Mutating a minibinder against the gamma subunit of NADH-dependent phenylglyoxylate dehydrogenase

The surface covered by this binder consisted of an exposed strand edge, a neighbouring helical patch and a loop, all on the gamma subunit of NADH-dependent phenylglyoxylate dehydrogenase from Synergistota. Nothing here was measured: the structures were predicted, and every effect on binding came from a model's rating of the interface.

The target sequence, possibly a single domain of the protein: MASRYEIRFAGSGGQGVILAAVVAGEAAALFEEGLSVVQTQSYGPEARGGKSKAEVIIAKEPIDYPKAMKPNLQVILTQQAAEEYAGDTLPGGRIIYDDFFVTSLPQVDANIYYLPIVRTAREKVGNEITTNMVALGAVARVLELENIVKPESVKKAILAKVPEKTKQSNSLAFDEGYTLFKNSIHL

The starting 69-residue minibinder: ENKKRIDPKTIFLNGKPLSINLVEKDGELTVYLSGDYSEEPDYDIELSEEDKKKVEKYIKIFIEDFLKQ

The two are predicted to dock like this:
């Protein structure tokens, strides 16, 4: 891991990007050892229909600037978010786009993963509300490849954070997203 | 529309989430701390001297970033 690892989840209100970032941050901070974490978000609780972003910064050292600058990884779930945020990505970093809502990919110096995140939630989990957990499963695979956070730690954080009656569907969504990224190749 | 909440920033101290909240109202900026992702102030949070310094440094940075917007 470079001096720090920066993740941004971006989309619209109602896609659950804040909860995904909260869970990713807790996985690193509470279910791993020796990591410093800052988690931020871009809207208040009443801005639900507009754009939404949330960020997680993870480091093995104290975080001296607690704001994402050049994300190593972005998950982008809407066309507006793609146009606004894709260019911020660290050169050679990763972008995961949802292939249903993002149809025109900006030109950026990043490894592009164009994946059916929304469709997986709809069709394999049967509940579009789990889109954020499918996205988080894909992120967990990236964090595993980077040796930062174990997928088991992310799943523990999900199960600690979501209501009991939703644990089965959110766990399935996470597993499907993990597999989706594992079987993918960048463009 | 009497106030504008600045997006909260959450750090983790002693295995617990701590959020730094900025609220702008009528040209005044207020900063408060909250626990467990609450939007309500918690004035009873106890911090070590080392943790106080870290929180104060972050508050300064977040205020500076807000004022530049």
């Amino acid at each position: 891991m470079a001096s720090r690892y920066e993740i941004r989840f971006a989309g619209s209100g109602g896609q659950g990007v804040i909860l995904a970032a909260v869970v990713a941050g807790e996985a690193a901070a509470l279910f791993e050892e020796g990591l410093s974490v800052v988690q931020t978000q871009s809207y208040g609780p009443e801005a639900r229909g507009g754009k939404s972003k949330a960020e997680v910064i993870i480091a093995k050292e104290p975080i001296d600037y607690p704001k994402a600058m050049k994300p190593n990884l972005q998950v982008i779930l809407t066309q507006q978010a793609a146009e606004e945020y894709a260019g911020d990505t660290l050169p050679g970093g990763r972008i995961i786009y949802d292939d249903f809502f993002v149809t025109s990919l900006p030109q950026v110096d990043a490894n592009i993963y164009y994946l059916p995140i929304v469709r997986t939630a709809r069709e394999k989990v049967g509940n579009e509300i789990t889109t954020n957990m499918v996205a988080l499963g894909a992120v967990a695979r990236v964090l595993e490849l980077e040796n930062i956070v174990k997928p088991e730690s992310v799943k523990k954080a999900i199960l600690a954070k979501v209501p009991e009656k939703t644990k089965q569907s959110n766990s399935l969504a996470f597993d499907e997203g993990y597999t989706l990224f594992k079987n993918s190749i960048h463009l | 529309e009497n106030k504008k909440r600045i997006d909260p920033k959450t750090i983790f101290l002693n295995g617990k989430p701590l959020s730094i909240n900025l609220v702008e109202k009528d040209g005044e900026l207020t900063v408060y701390l909250s626990g467990d992702y609450s939007e309500e102030p918690d004035y009873d949070i106890e911090l070590s001297e080392e943790d106080k310094k870290k929180v104060e440094k972050y508050i300064k940075i977040f205020i500076e970033d807000f004022l530049k917007q």

In the starting model, the binder's first strand ran along the target strand, with a backbone hydrogen bond from binder Thr10 to target Gln39. Binder Phe12 and Tyr37 covered the helical patch. The binder's helix laid Tyr58, Ile61, Phe62 and Asp65 against the target loop running from Ile63 to Lys67.

Phe12Leu, in the binder's first strand, made the modelled interaction far weaker. The phenylalanine had rested against target Gly25, Glu26, Ala29, Leu30 and Val37, bridging helix and strand, and with leucine the model could not place the binder reliably. Leucine is also hydrophobic, so this patch probably needed the broad, flat face of a ring.

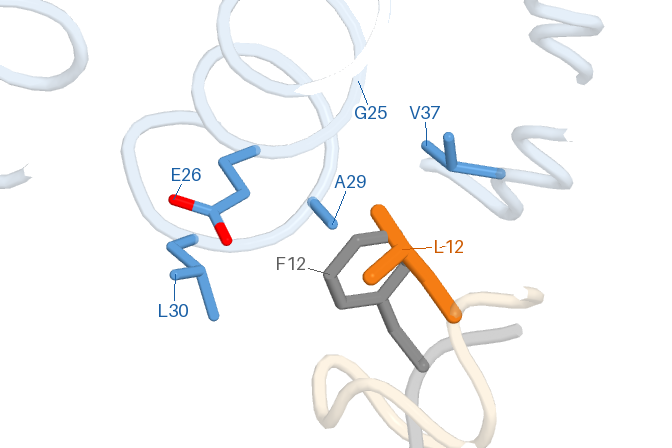
Phe12Leu beside target Gly25, Glu26, Ala29, Leu30 and Val37, with the old side chain gray, the new one orange and target residues blue. Throughout, dashed lines are the polar contacts of just the one model drawn; only those that persist from model to model count as bonds in the text.

With Tyr37Glu, in a binder loop, the design was far less likely to bind, by the model. Tyrosine had packed against target Val22, Glu26 and Lys161 and hydrogen bonded to Glu26. No dependable pose remained, plausibly because glutamate removed the ring and brought a negative charge toward Glu26.

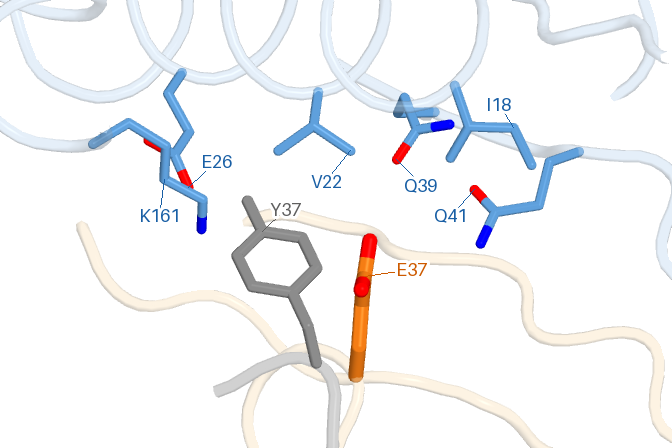
Tyr37Glu with target Val22, Glu26, Gln39 and Lys161.

A variant combining Asp7Tyr, Lys9Gln and Ile11Tyr in the first strand with Asp65Glu in the helix was inferior to the start by the score. Binder Asp7 had grazed target Gln41 and Ser42, Lys9 and Ile11 had leaned on target Thr40 and Val38, and Asp65 had bonded to target Tyr65 and Lys67. The new complex was too uncertain to show which mutation mattered.

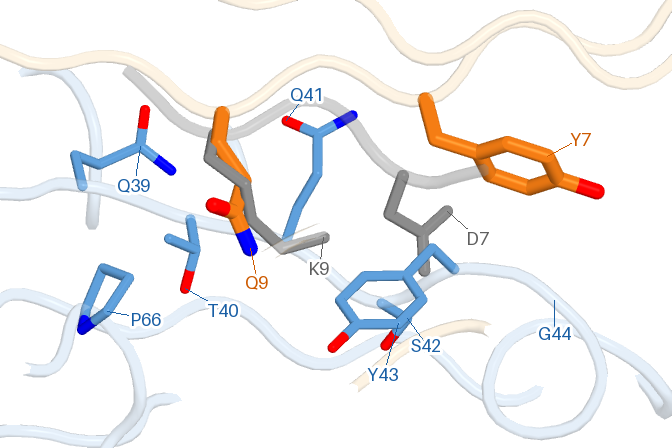
Lys9Gln and Asp7Tyr along target Gln39 to Gly44, with Pro66.

Tyr37Asp left the modelled interaction far weaker than at the start, with no settled placement. Aspartate is shorter than glutamate and equally charged, so it probably suited the surface around target Val22 and Glu26 poorly for the same reasons.

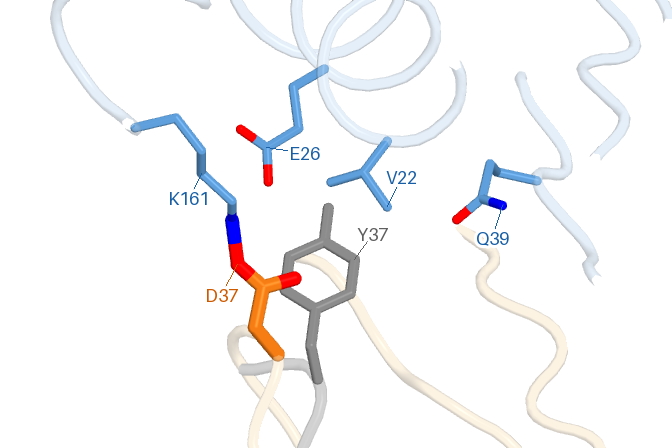
Tyr37Asp near target Val22, Glu26, Gln39 and Lys161.

Phe12Tyr alone was inferior to the starting design by the score. It kept the ring that had covered target Ala29 and Leu30 but added a hydroxyl, which can be costly to bury. That may have mattered in this background, although there was no trustworthy pose in which to check.

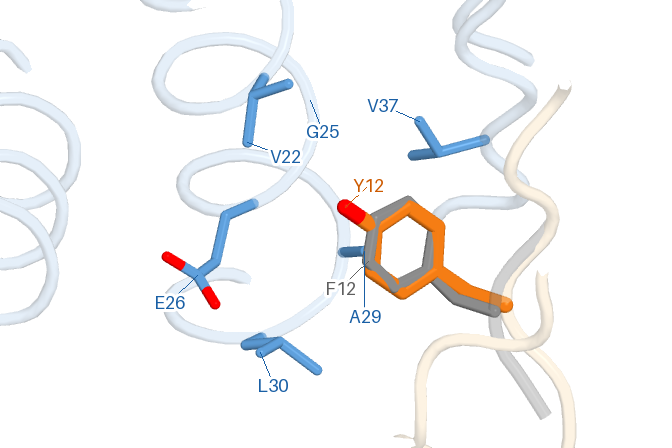
Phe12Tyr among target Gly25, Glu26, Ala29, Leu30 and Val37.

Together, Asp7Asn, Phe12Tyr, Val23Asp and Tyr37Asp made binding far less likely, by the model. Binder Val23, in the second strand, had made no lasting target contact, and the variant could not be placed with confidence. The mutations at positions 12 and 37 had each hurt alone and could account for the loss.

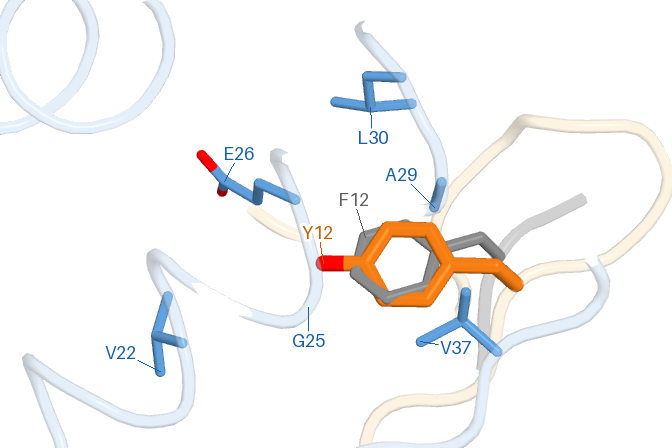
The Phe12Tyr mutation of this variant, with target Val22, Glu26, Ala29 and Leu30.

Pairing Glu39Leu in the binder's loop with Asp65Glu proved far inferior by the score. Glu39 had no regular target partner, whereas Asp65 had a hydrogen bond to target Tyr65 and a salt bridge to Lys67. A longer acid might have misaligned both, but the pose was unresolved and neither mutation was tested alone.

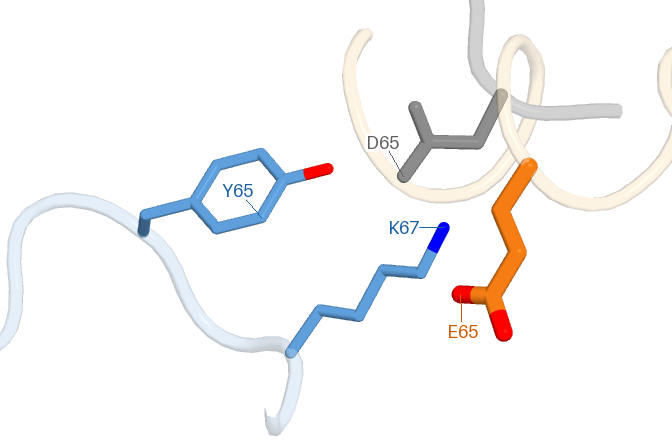
Binder Asp65Glu next to target Tyr65 and Lys67.

Lys9Ala, Lys16Arg, Tyr37Phe and Phe62Trp left the modelled interaction about as strong as before, so the start remained the best design so far. Phe37 still packed against target Val22 and Glu26 but lost the hydrogen bond and the Lys161 contact. Trp62 reached beyond target Pro66 to Thr40 and Lys67, Ala9 and Arg16 only brushed the target, and binder Arg5 gained a hydrogen bond to target Tyr43. The ring at position 37 seemed to matter more than its hydroxyl, though gains elsewhere could have hidden a cost.

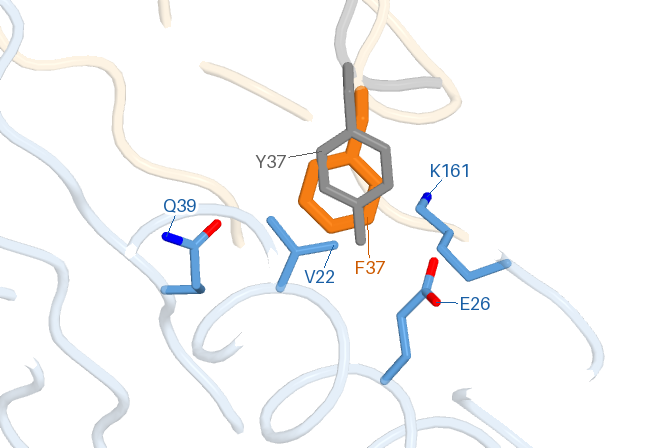
Tyr37Phe with target Val22, Glu26, Gln39 and Lys161.

Lys9Thr, in the first strand, made the design far more likely to bind, by the model, and became the best design so far. Lysine had packed against target Thr40, while threonine lightly touched Val38, Gln39, Thr40 and Pro66. Binder Phe62 also gained contact with target Lys67. These small changes hardly explained so large a gain. Threonine branches close to the backbone and favors strand conformations, so it may have steadied the pairing with the target.

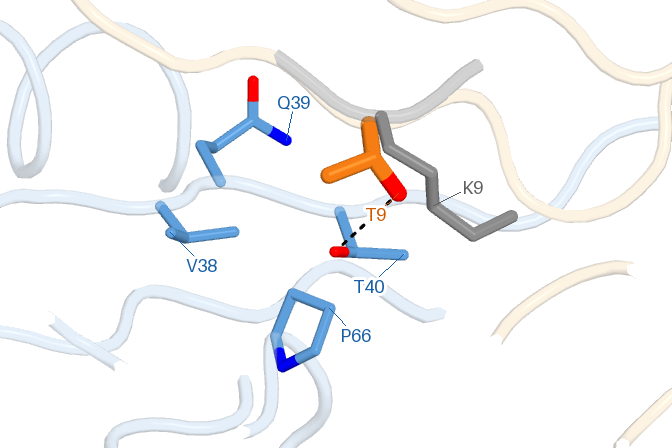
Lys9Thr beside target Val38, Gln39, Thr40 and Pro66.

On that new background, Thr9Ser, Ser19Phe, Glu24Leu and Tyr32Phe weakened the modelled interaction greatly. Only Thr9 had been touching the target, the others lying in the binder's second and third strands. No reliable complex emerged, so the contacts offered no explanation, and an effect on the binder's own sheet remained possible.

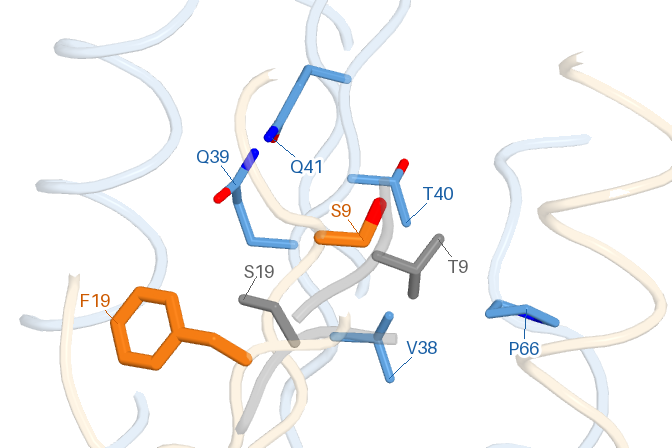
Thr9Ser and Ser19Phe, with target Val38 to Gln41 and Pro66.

Phe12Tyr with Tyr37Gln was far inferior to the best design so far, by the score. Tyr12 kept most of the old packing but lost target Gly25. Gln37 gave up target Glu26 and Lys161 and merely skimmed Val22, Gln39 and Gln41, suggesting a looser hold on the helical patch.

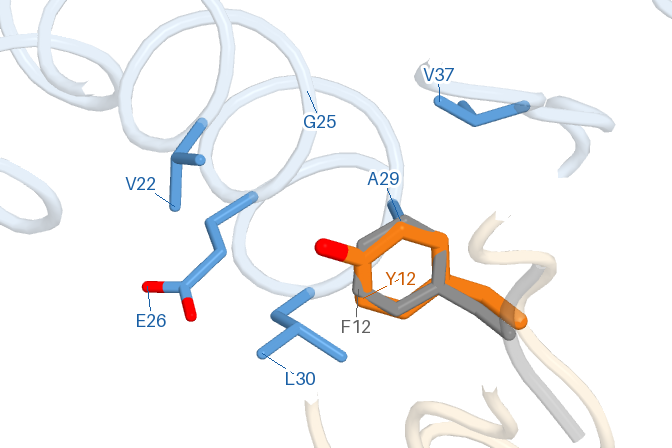
Phe12Tyr shown with target Gly25, Glu26, Ala29, Leu30 and Val37.

The modelled interaction got stronger with Pro8Ile, Phe12Tyr, Leu18Val and Leu22Ile, and all four were carried forward. Ile8 kept the backbone hydrogen bond and packing that proline had by then made with target Gln41, but not the contact with Tyr43. Binder Ile6 now packed against Tyr43 and bonded to its backbone, and Asp7 hydrogen bonded to target Ser42. Tyr12 retained target Ala29, Leu30 and Val37 while losing Gly25 and Glu26, and Val18 and Ile22 stayed off the interface. Removing proline, which fits regular strands poorly, plausibly let the pairing extend, but no variant isolated that mutation.

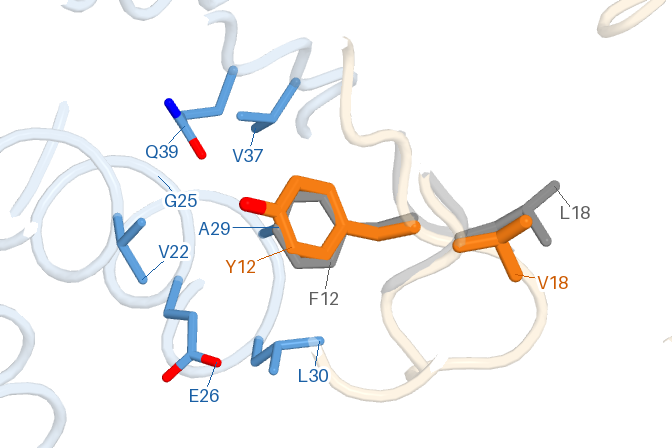
Phe12Tyr and Leu18Val, with target Glu26, Ala29, Leu30 and Val37.

Tyr37Gln by itself made this design less likely to bind, by the model. Glutamine kept target Val22 and hydrogen bonded to Gln39 and Gln41, but left Glu26 and Lys161. Binder Asp36 gained a salt bridge to Lys161 while coming near the like charge of Glu26, and Ile11 picked up target Val38. The new contacts apparently did not make up for the ring.

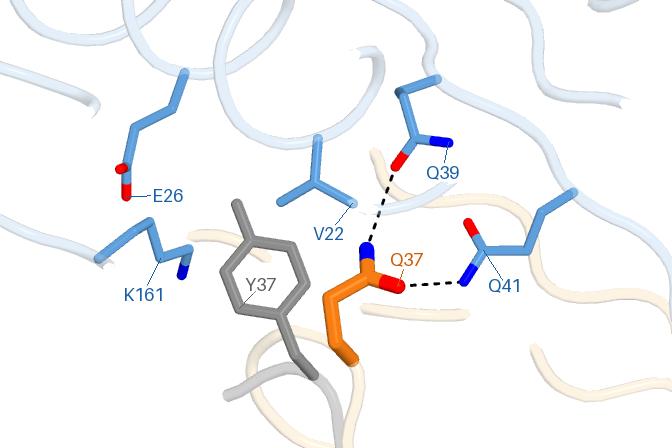
Tyr37Gln among target Val22, Glu26, Gln39, Gln41 and Lys161.

Arg5Pro, Tyr12Trp, Ile61Leu and Asp65Leu were jointly inferior by the score. Trp12 spread further, adding target Gly25, Glu26 and Gln39. However, Pro5 lost target Pro45, Leu61 lost Pro66, and binder Ile6 stopped packing against Tyr43. Leu65 touched target Tyr65 but could form neither of aspartate's polar bonds, although binder Asp7 took up a salt bridge with Lys67. With losses so scattered, tryptophan's own effect was unknown.

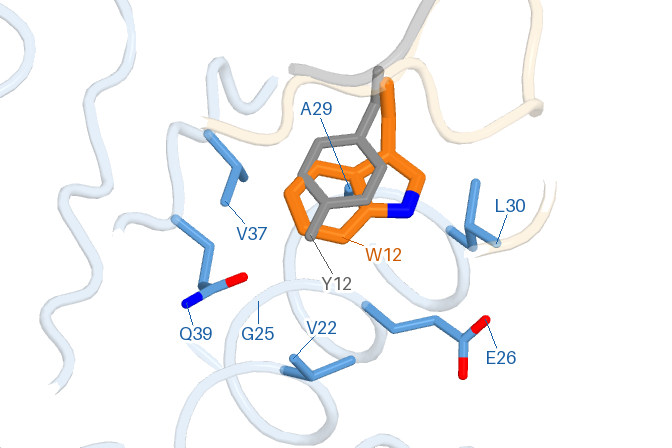
Tyr12Trp with target Gly25, Glu26, Ala29, Leu30, Val37 and Gln39.

Combining Lys25Gln with Tyr37Gln gave a weaker modelled interaction. Position 25, in the binder's second strand, stayed clear of the target. Gln37 again traded target Glu26 and Lys161 for a hydrogen bond to Gln39, binder Asp36 again approached Glu26, and binder Glu39 lost a hydrogen bond to target Tyr43. The resemblance to Tyr37Gln alone pointed to that mutation as the likely cause.

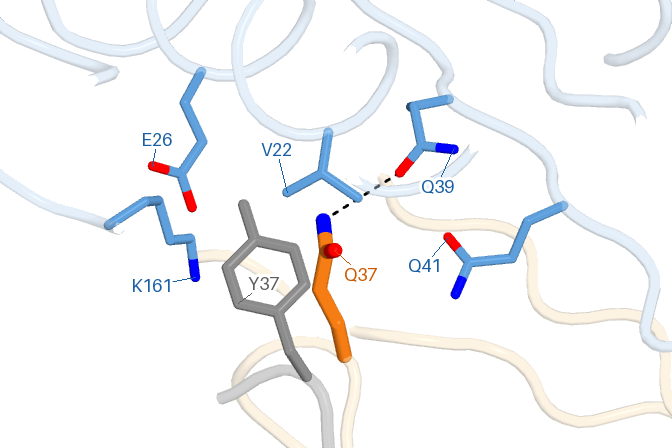
Tyr37Gln in this variant, near target Val22, Glu26, Gln39 and Lys161.

Thr9Ser alone was about level by the score and was not kept. Threonine had by now settled against target Thr40, whereas serine only grazed Gln39 and Thr40. Target Val38 gained binder Ile11 as a partner and lost Tyr58. Branching at position 9 therefore seemed dispensable here, and a small hydroxyl-bearing side chain may have been what counted.

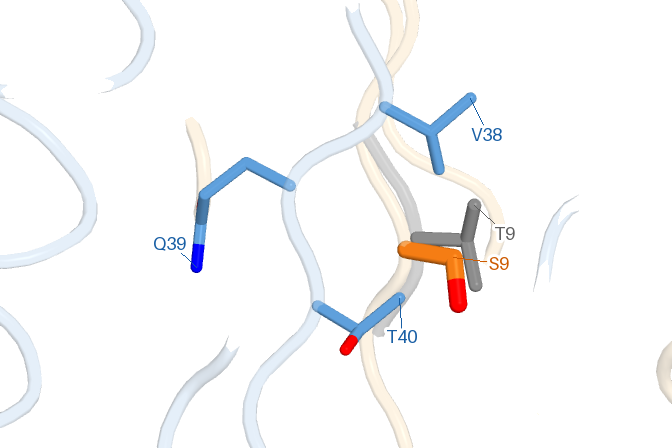
Thr9Ser beside target Val38, Gln39 and Thr40.

Lys54Leu and Phe62Leu, both in the helix, made binding more likely, by the model, and were kept. Leu62 covered target Pro66 and Lys67 as phenylalanine had, so that contact needed no ring, and position 54 had no persistent target contact before or after. Binder Asp7 gained a salt bridge to Lys67, while Glu39 lost its bond to target Tyr43. The contacts did not clearly explain the gain or assign it to either mutation.

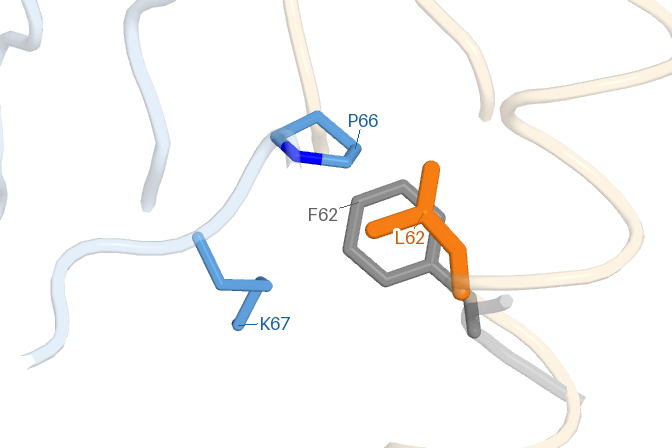
Phe62Leu next to target Pro66 and Lys67.

Ile6Leu, in the first strand, left the modelled interaction essentially unchanged and was not adopted. Both residues packed against target Tyr43 and made the same backbone hydrogen bond to it, suggesting that the exact shape of this aliphatic side chain mattered little.

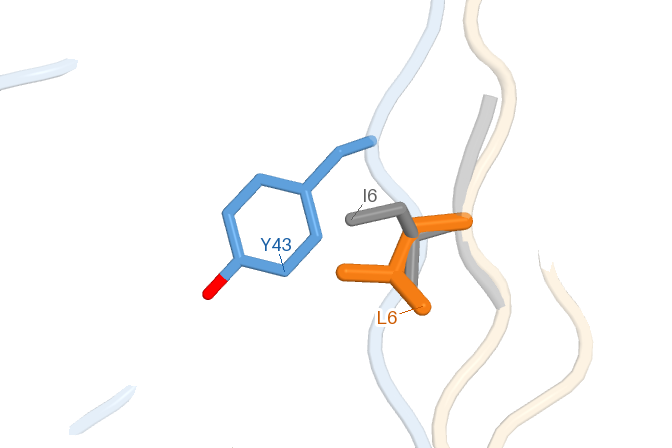
Ile6Leu beside target Tyr43.

The best design overall carried Pro8Ile, Lys9Thr, Phe12Tyr, Leu18Val, Leu22Ile, Lys54Leu and Phe62Leu, and was far more likely to bind than the start, by the model.

Its sequence: ENKKRIDITTIYLNGKPVSINIVEKDGELTVYLSGDYSEEPDYDIELSEEDKKLVEKYIKILIEDFLKQ

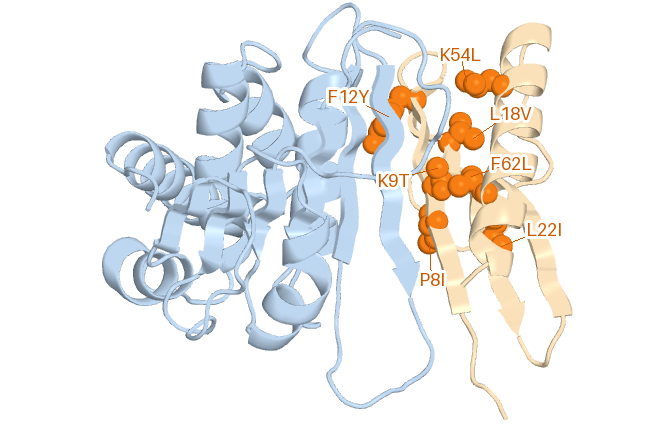
The final complex, with the target pale blue, the binder pale orange and side chains that differ from the start as orange spheres.

The predictions favored a binder strand paired along the target's edge, with backbone hydrogen bonds from binder positions 6, 8 and 10 to target Tyr43, Gln41 and Gln39. Isoleucine or leucine served at position 6, and Asp7 reached target Ser42 and Lys67. Isoleucine in place of proline at position 8 accompanied the longer pairing. At position 9, threonine in place of lysine gave the clearest single predicted gain, and serine later did about as well.

On the helical patch, the predictions favored aromatic rings at binder positions 12 and 37. Leucine at 12 fared badly, and tyrosine did worse than phenylalanine when tested alone, though it was accommodated in the final design. Tyrosine suited position 37, with phenylalanine a possible substitute, while glutamine and the acids were the residues to avoid near target Glu26.

Against the target loop, the favored design placed binder Tyr58, Ile61 and Leu62 around Pro66, flanked by salt bridges from Lys57 to target Asp64 and from Asp65 to target Lys67. Every variant that replaced Asp65 was predicted to be worse, always alongside other mutations, so keeping that short acid was the cautious choice.